# Designing a minibinder for a rhodanese-like protein

The surface covered by the binder lies on a rhodanese-like protein from Crocosphaera watsonii. It combines an exposed helix, a neighboring histidine-bearing loop and two outlying phenylalanines. All structures and binding effects here are predictions, as none of these binders has been made or tested.

Target sequence: MNQFQSPPVISVEELGIRLDQDPDGLQLIDVREPQEVEIAYIEGFEVLSLSKFEQWSREIAQNFDPHKETLVLCHHGMRSEQMCLWLLNNGFTNVKNITGGIAAYSAKVDRRIPQY

Starting binder, 70 residues: DLEEFKKLEESLSEEFRKIFGYKPYPFQIIYIIKKALSLVEEARKKGEKVKVDLKSIREEALKYIEKMKQ

The binder's second helix lies against the target's F4, F53 and E81 to W86, while its third meets the target's M78. Each variant is built on the current lead, initially the starting design, and compared with it.

1. What happens with F27W, Q28I and Y31L together? F27 rests on the target's F53, Q82, M83 and W86, and Q28 grazes its L50 and Q82. Y31 contacts the target's F4, Q82 and L85 and hydrogen-bonds to its E81. The calculation strongly disfavors this variant. No reliable pose emerges, perhaps because three central side chains change shape at once.

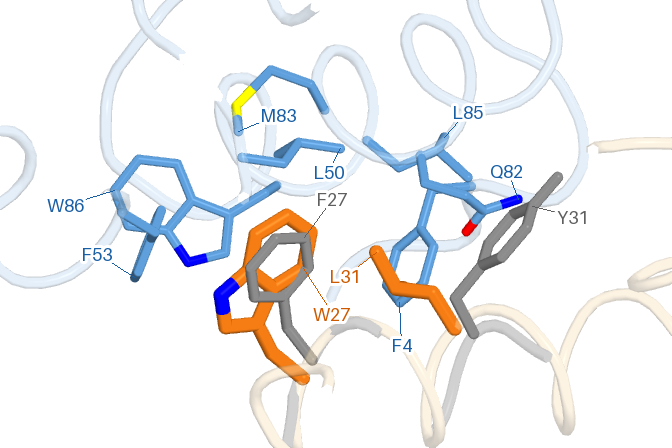
F27W and Y31L near the target's F53, Q82, L85 and W86, with old side chains gray, new ones orange and target residues blue. Here and below, any dashes link polar atoms that lie close in one sampled model; some don't hold up in repeat predictions, and the text doesn't count them.

2. How do L62I and M68E fare? L62 has no lasting target contact, and M68 lies against the target's M78. Predicted affinity is higher, and both edits enter the current lead. E68 hydrogen-bonds to the target's backbone from H75 through M78 and forms a salt bridge with its R79, although binder Y31 loses its bond to the target's E81. A carboxylate suits a loop offering backbone NH groups beside an arginine, but the gain cannot be assigned to M68E alone.

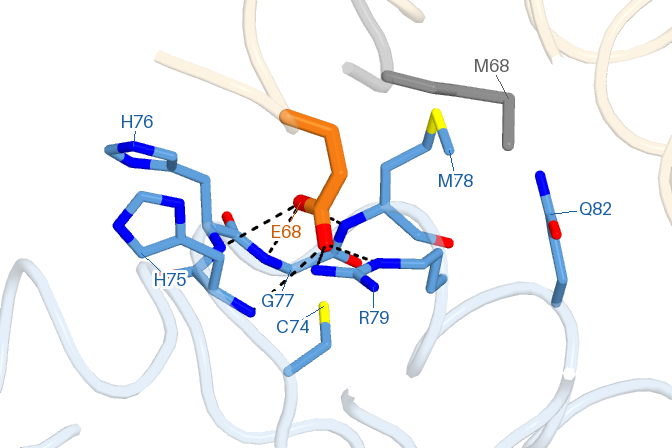
M68E beside the target's C74 to R79.

3. What does F20Y do? F20 now sits against the target's M78 and R79. The edit is expected to hurt, so F20 stays. Tyrosine touches the same residues without gaining a hydrogen bond, and binder K69 loses its backbone bond to the target's H75. The hydroxyl may give up water and get nothing in return.

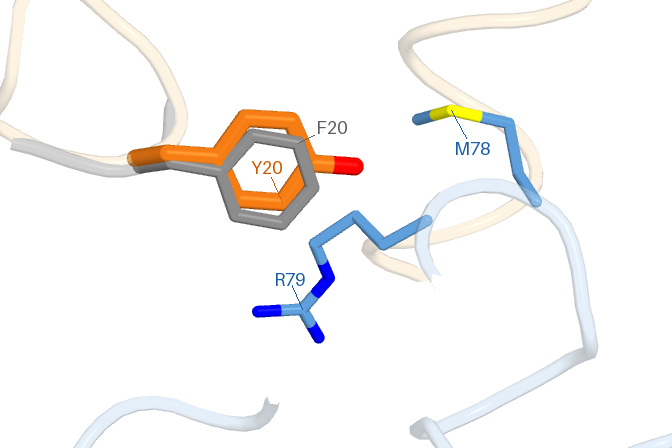
F20Y with the target's M78 and R79.

4. Does I32L matter, given that I32 leans on the target's Q82? The variant is far superior by the score and becomes the current lead. L32 only brushes the target's M78 and Q82, but binder F16 reaches that M78, and binder Q28 gains contact with the target's L50 and a backbone hydrogen bond to its Q82. Leucine favors helices more than beta-branched isoleucine does and may let its neighbors settle better.

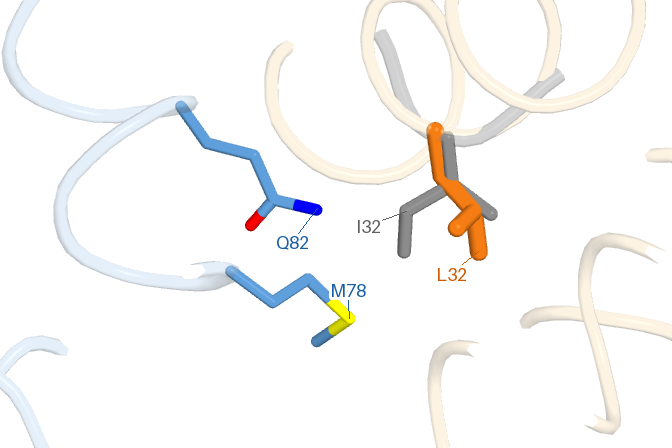
I32L near the target's M78 and Q82.

5. What follows from K67V, K69R and Q70F? K67 skims the target's H76, while the backbones of K69 and Q70 hydrogen-bond to its H75 and H76, respectively. Predicted affinity is lower. V67 and R69 keep the old contacts, but F70 trades the bond for a faint touch on the target's H75 and Y116. That trade is one possible cause.

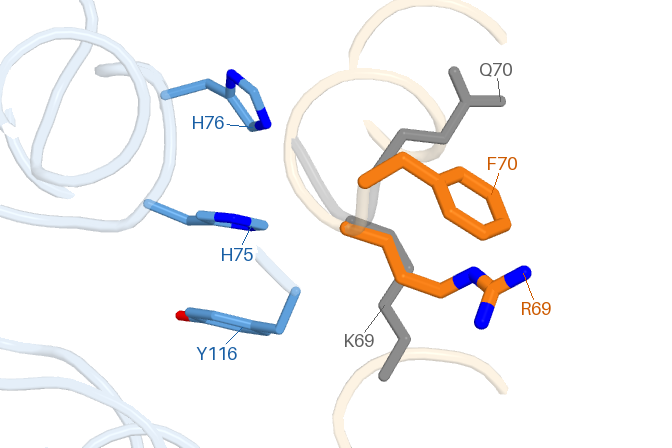
Q70F and K69R by the target's H75, H76 and Y116.

6. What about Y25A, E60K and K67E? Y25 lies on the target's F53 and E54 and hydrogen-bonds to the backbone of its S51 and E54. E60 has no stable target contact, and K67 only skims the target's H76. The calculation favors the variant, and all three edits are carried forward. A25 retains just the target's F53, and neither charge reversal adds a contact, so the contacts leave the gain unexplained.

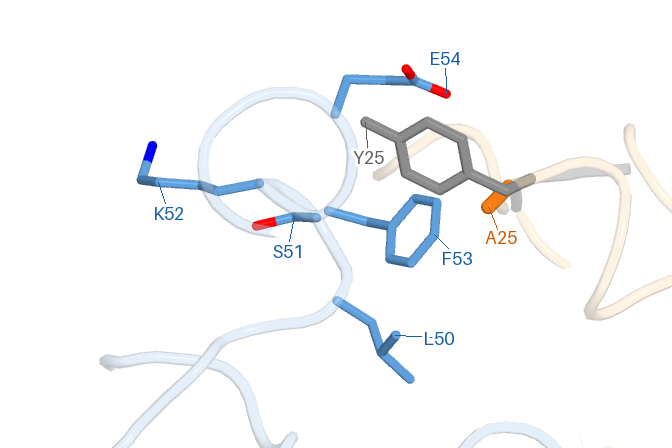
Y25A alongside the target's L50 to E54.

7. How does the design respond to Q28L with Q70F? Q28 contacts the target's L50 and Q82, bonding to the latter through both side chain and backbone. Q70's backbone bonds to the target's H76. The pair is predicted to be very harmful. The complex cannot be modelled with confidence, so the contacts cannot show which edit matters more.

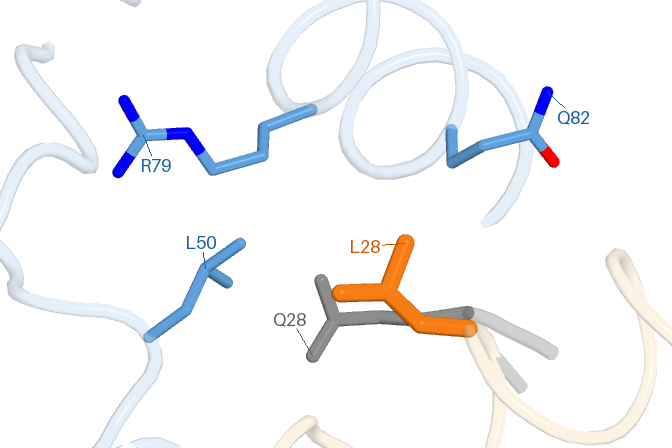
Q28L near the target's L50, R79 and Q82.

8. What is the effect of Y31G and E68M? Y31 now rests on the target's Q82 and L85 and hydrogen-bonds to its N89, while E68 holds the target's H75 to R79. Predicted affinity is much lower. G31 scarcely reaches the target's Q82, and M68 touches its M78, R79 and Q82 without any polar bonds. Both losses probably count, and glycine may also loosen the helix.

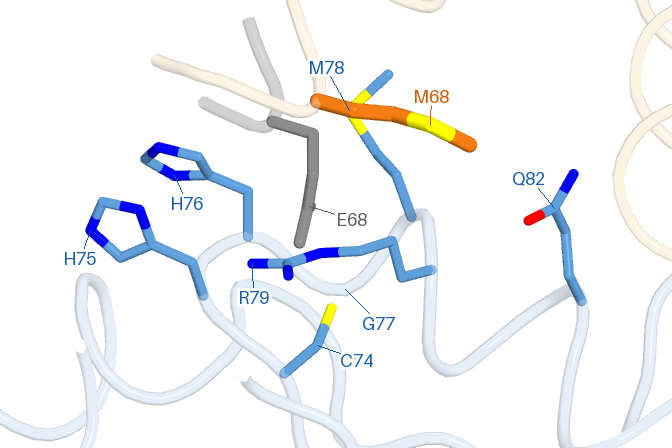
E68M at the target's C74 to R79 and Q82.

9. What does E41L change, at a position with no persistent target contact? The edit is predicted to be harmless but no real help, and it is not kept. L41 just grazes the target's Q3, probably too peripheral a contact to matter.

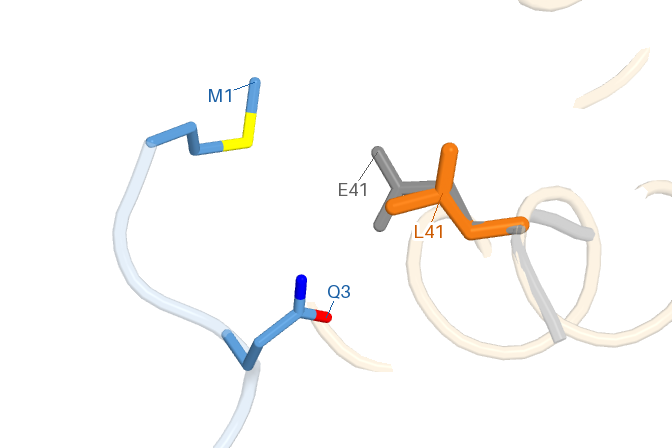
E41L near the target's M1 and Q3.

10. What comes of F20P, with F20 now resting on the target's R79 alone? The variant is far inferior by the score. P20 makes no lasting target contact, and binder Y22 shifts from the target's S51 to its R79. Proline removes the aromatic ring and, lacking a backbone NH, probably distorts the first helix.

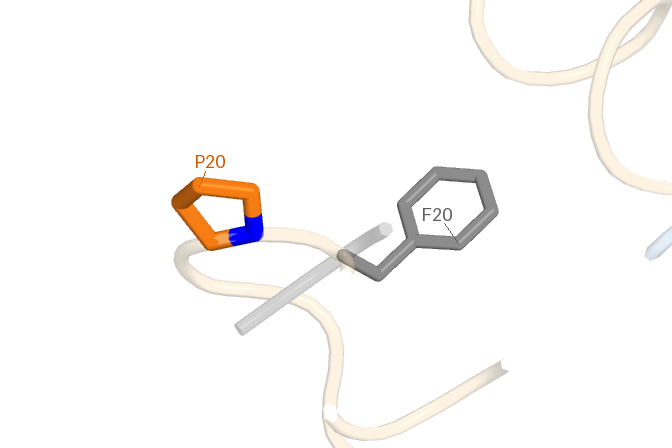
F20P, with the old binder overlaid on the new pose and no target residue close enough to draw.

11. How do Q28S, K35E and Y64W perform? Q28 contacts the target's L50 and bonds to its Q82. K35 touches the target's F4 and forms a salt bridge with its E81, and Y64 lies on its M78. The combination is expected to hurt badly. No dependable pose is found. Serine may be too short, glutamate may repel the target's E81, and tryptophan may crowd its M78, but these effects cannot be separated.

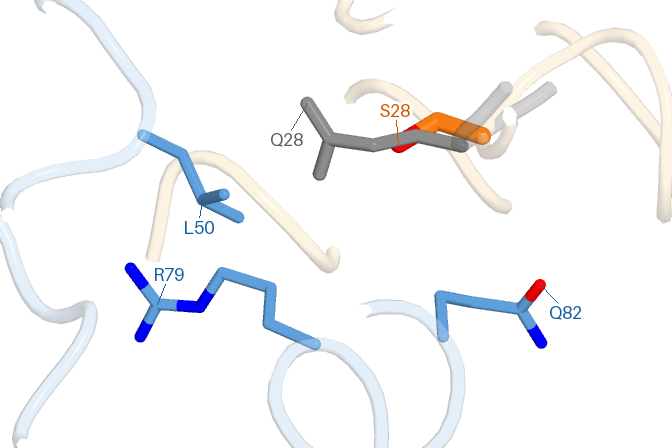
Q28S near the target's L50, R79 and Q82.

12. What does Q28L do alone, replacing the glutamine that touches the target's L50 and bonds to its Q82? It is strongly disfavored by the calculation. L28 still meets the target's Q82 but loses both hydrogen bonds and the contact with its L50. The position appears to need an amide partner, and this edit could by itself account for variant 7.

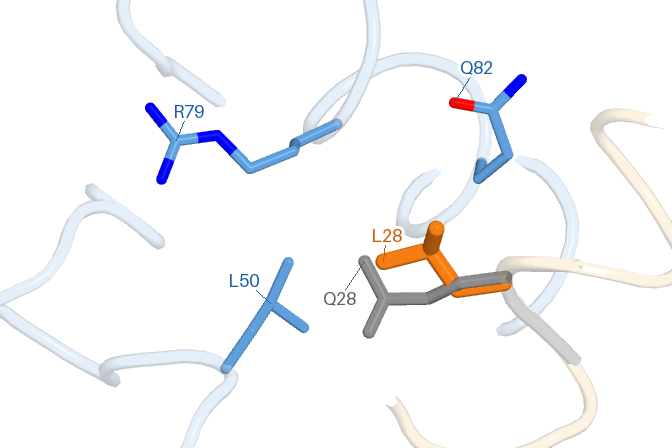
Q28L with the target's L50, R79 and Q82.

13. How does F27L affect the patch formed by the target's F53, Q82, M83 and W86, all touched by F27? Predicted affinity drops. L27 keeps the target's F53 and W86 but loses the other two. The smaller, nonaromatic side chain probably fills the patch less completely.

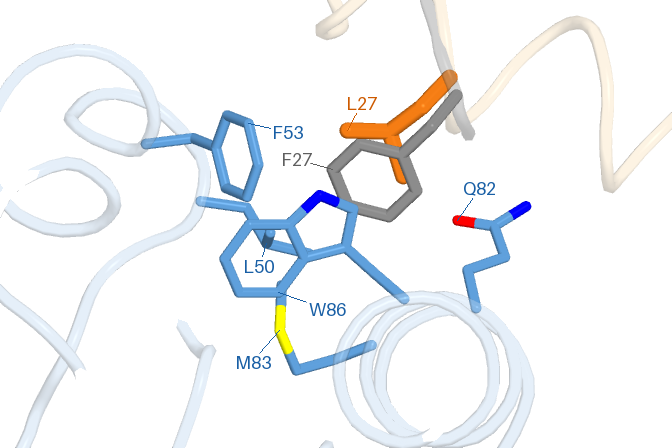
F27L among the target's F53, Q82, M83 and W86.

14. And F27L together with E68I? F27 covers that same patch, while E68 bonds to the target's loop backbone and R79. This variant is predicted to be highly harmful. The binder shifts, carrying L27 to the target's L85 and N89, while I68 meets its M78, R79 and Q82 without polar bonds. Weakening two anchors apparently lets the pose slide.

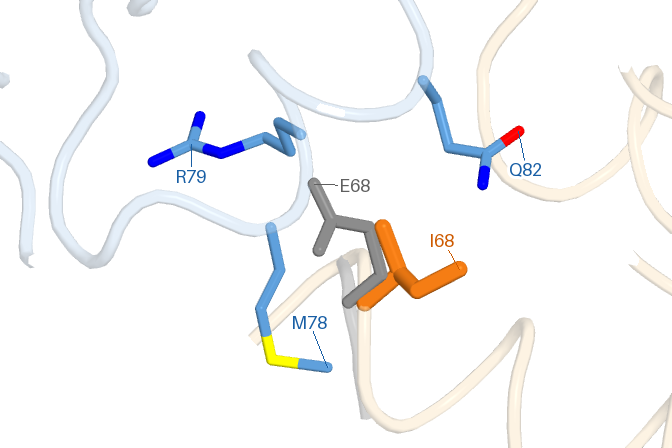
E68I near the target's M78, R79 and Q82, with the old binder overlaid on the new pose.

15. Where do Y22W and A25L take the design? Y22 contacts the target's E33 and S51, and A25 its F53. Predicted affinity is about the same, and the current lead stands. L25 keeps its partner, and W22 adds the target's L50 while binder Q28 loses it. The extra bulk may simply exchange one contact for another.

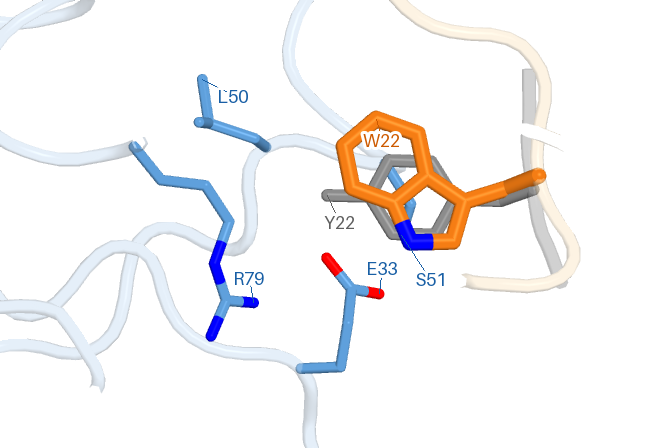
Y22W by the target's E33, L50, S51 and R79.

16. What results from Y22W, E41S and E68M? Y22 touches the target's E33 and S51, E41 has no steady partner, and E68 grips the target's H75 to R79. The variant is inferior by the score. W22 again reaches the target's L50 and S41 stays free, while M68 touches the target's M78 and R79 with no polar bonds. Since Y22W appeared in a neutral variant and position 41 is peripheral, losing the carboxylate is the likeliest cause.

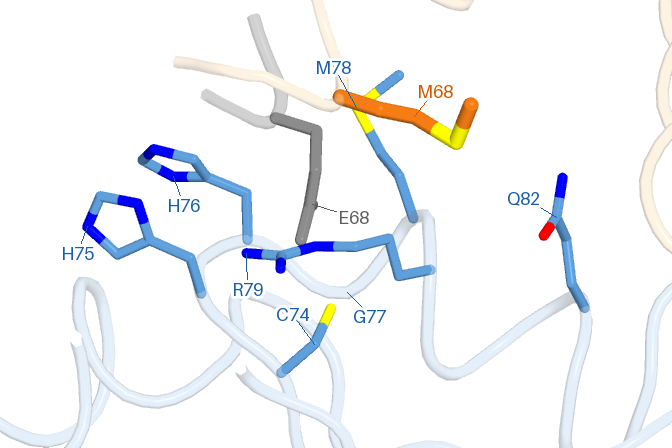
E68M beside the target's C74 to R79 and Q82.

17. How do F20Y, K34Y and E41L combine? F20 lies on the target's R79, K34 lies on its F4, and E41 has no regular contact. They are expected to hurt. Y20 adds the target's M78, Y34 keeps its F4 and L41 stays free, but binder K35 loses contact with the target's F4 and E81. F20Y was disfavored alone and may be responsible, though K34Y could contribute.

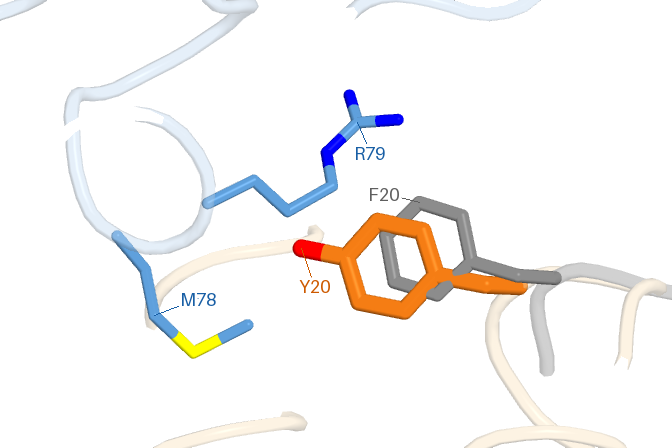
F20Y next to the target's M78 and R79.

18. What happens with Q28E and E41D? Q28 touches the target's L50 and bonds to its Q82, whereas E41 has no lasting partner. The calculation disfavors the pair. D41 remains free, and E28 keeps the target's L50 but loses its Q82. Glutamate has glutamine's shape but a charge and no side-chain hydrogen-bond donor, which may explain the loss.

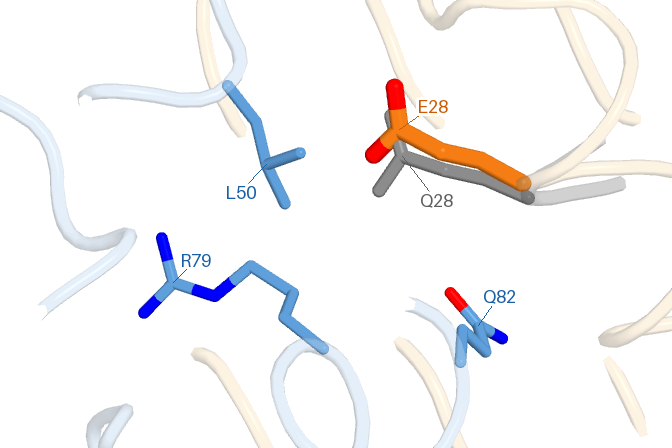
Q28E near the target's L50, R79 and Q82.

The best design overall is variant 6, which carries Y25A, I32L, E60K, L62I, K67E and M68E. It is far superior to the start by the score, and its interface is predicted with confidence.

Final binder: DLEEFKKLEESLSEEFRKIFGYKPAPFQIIYLIKKALSLVEEARKKGEKVKVDLKSIREKAIKYIEEEKQ

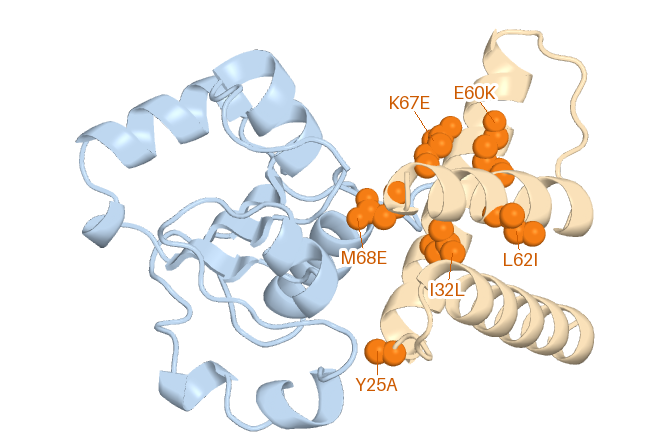
The final complex, with the target pale blue, the binder pale orange and side chains that differ from the start as orange spheres.

For this target, the predictions favor a pairing of polar and aromatic anchors. Binder position 68 suits glutamate, which meets the target's H75 to M78 backbone and R79, although it was never edited alone. Position 28 suits glutamine, bonded to the target's Q82. Phenylalanine is preferred at 27, on the target's F53, M83 and W86, and at 20, against its R79. Leucine is favored over isoleucine at 32, apparently indirectly.

Binder Y31, K35 and Y64 complete the modelled interface on the target's L85, E81 and M78, respectively, though they were edited only alongside other positions. Binder positions 22, 25 and 41 look more tolerant. The predictions argue against hydrophobic replacements at 28 or 68, leucine at 27, and tyrosine or proline at 20.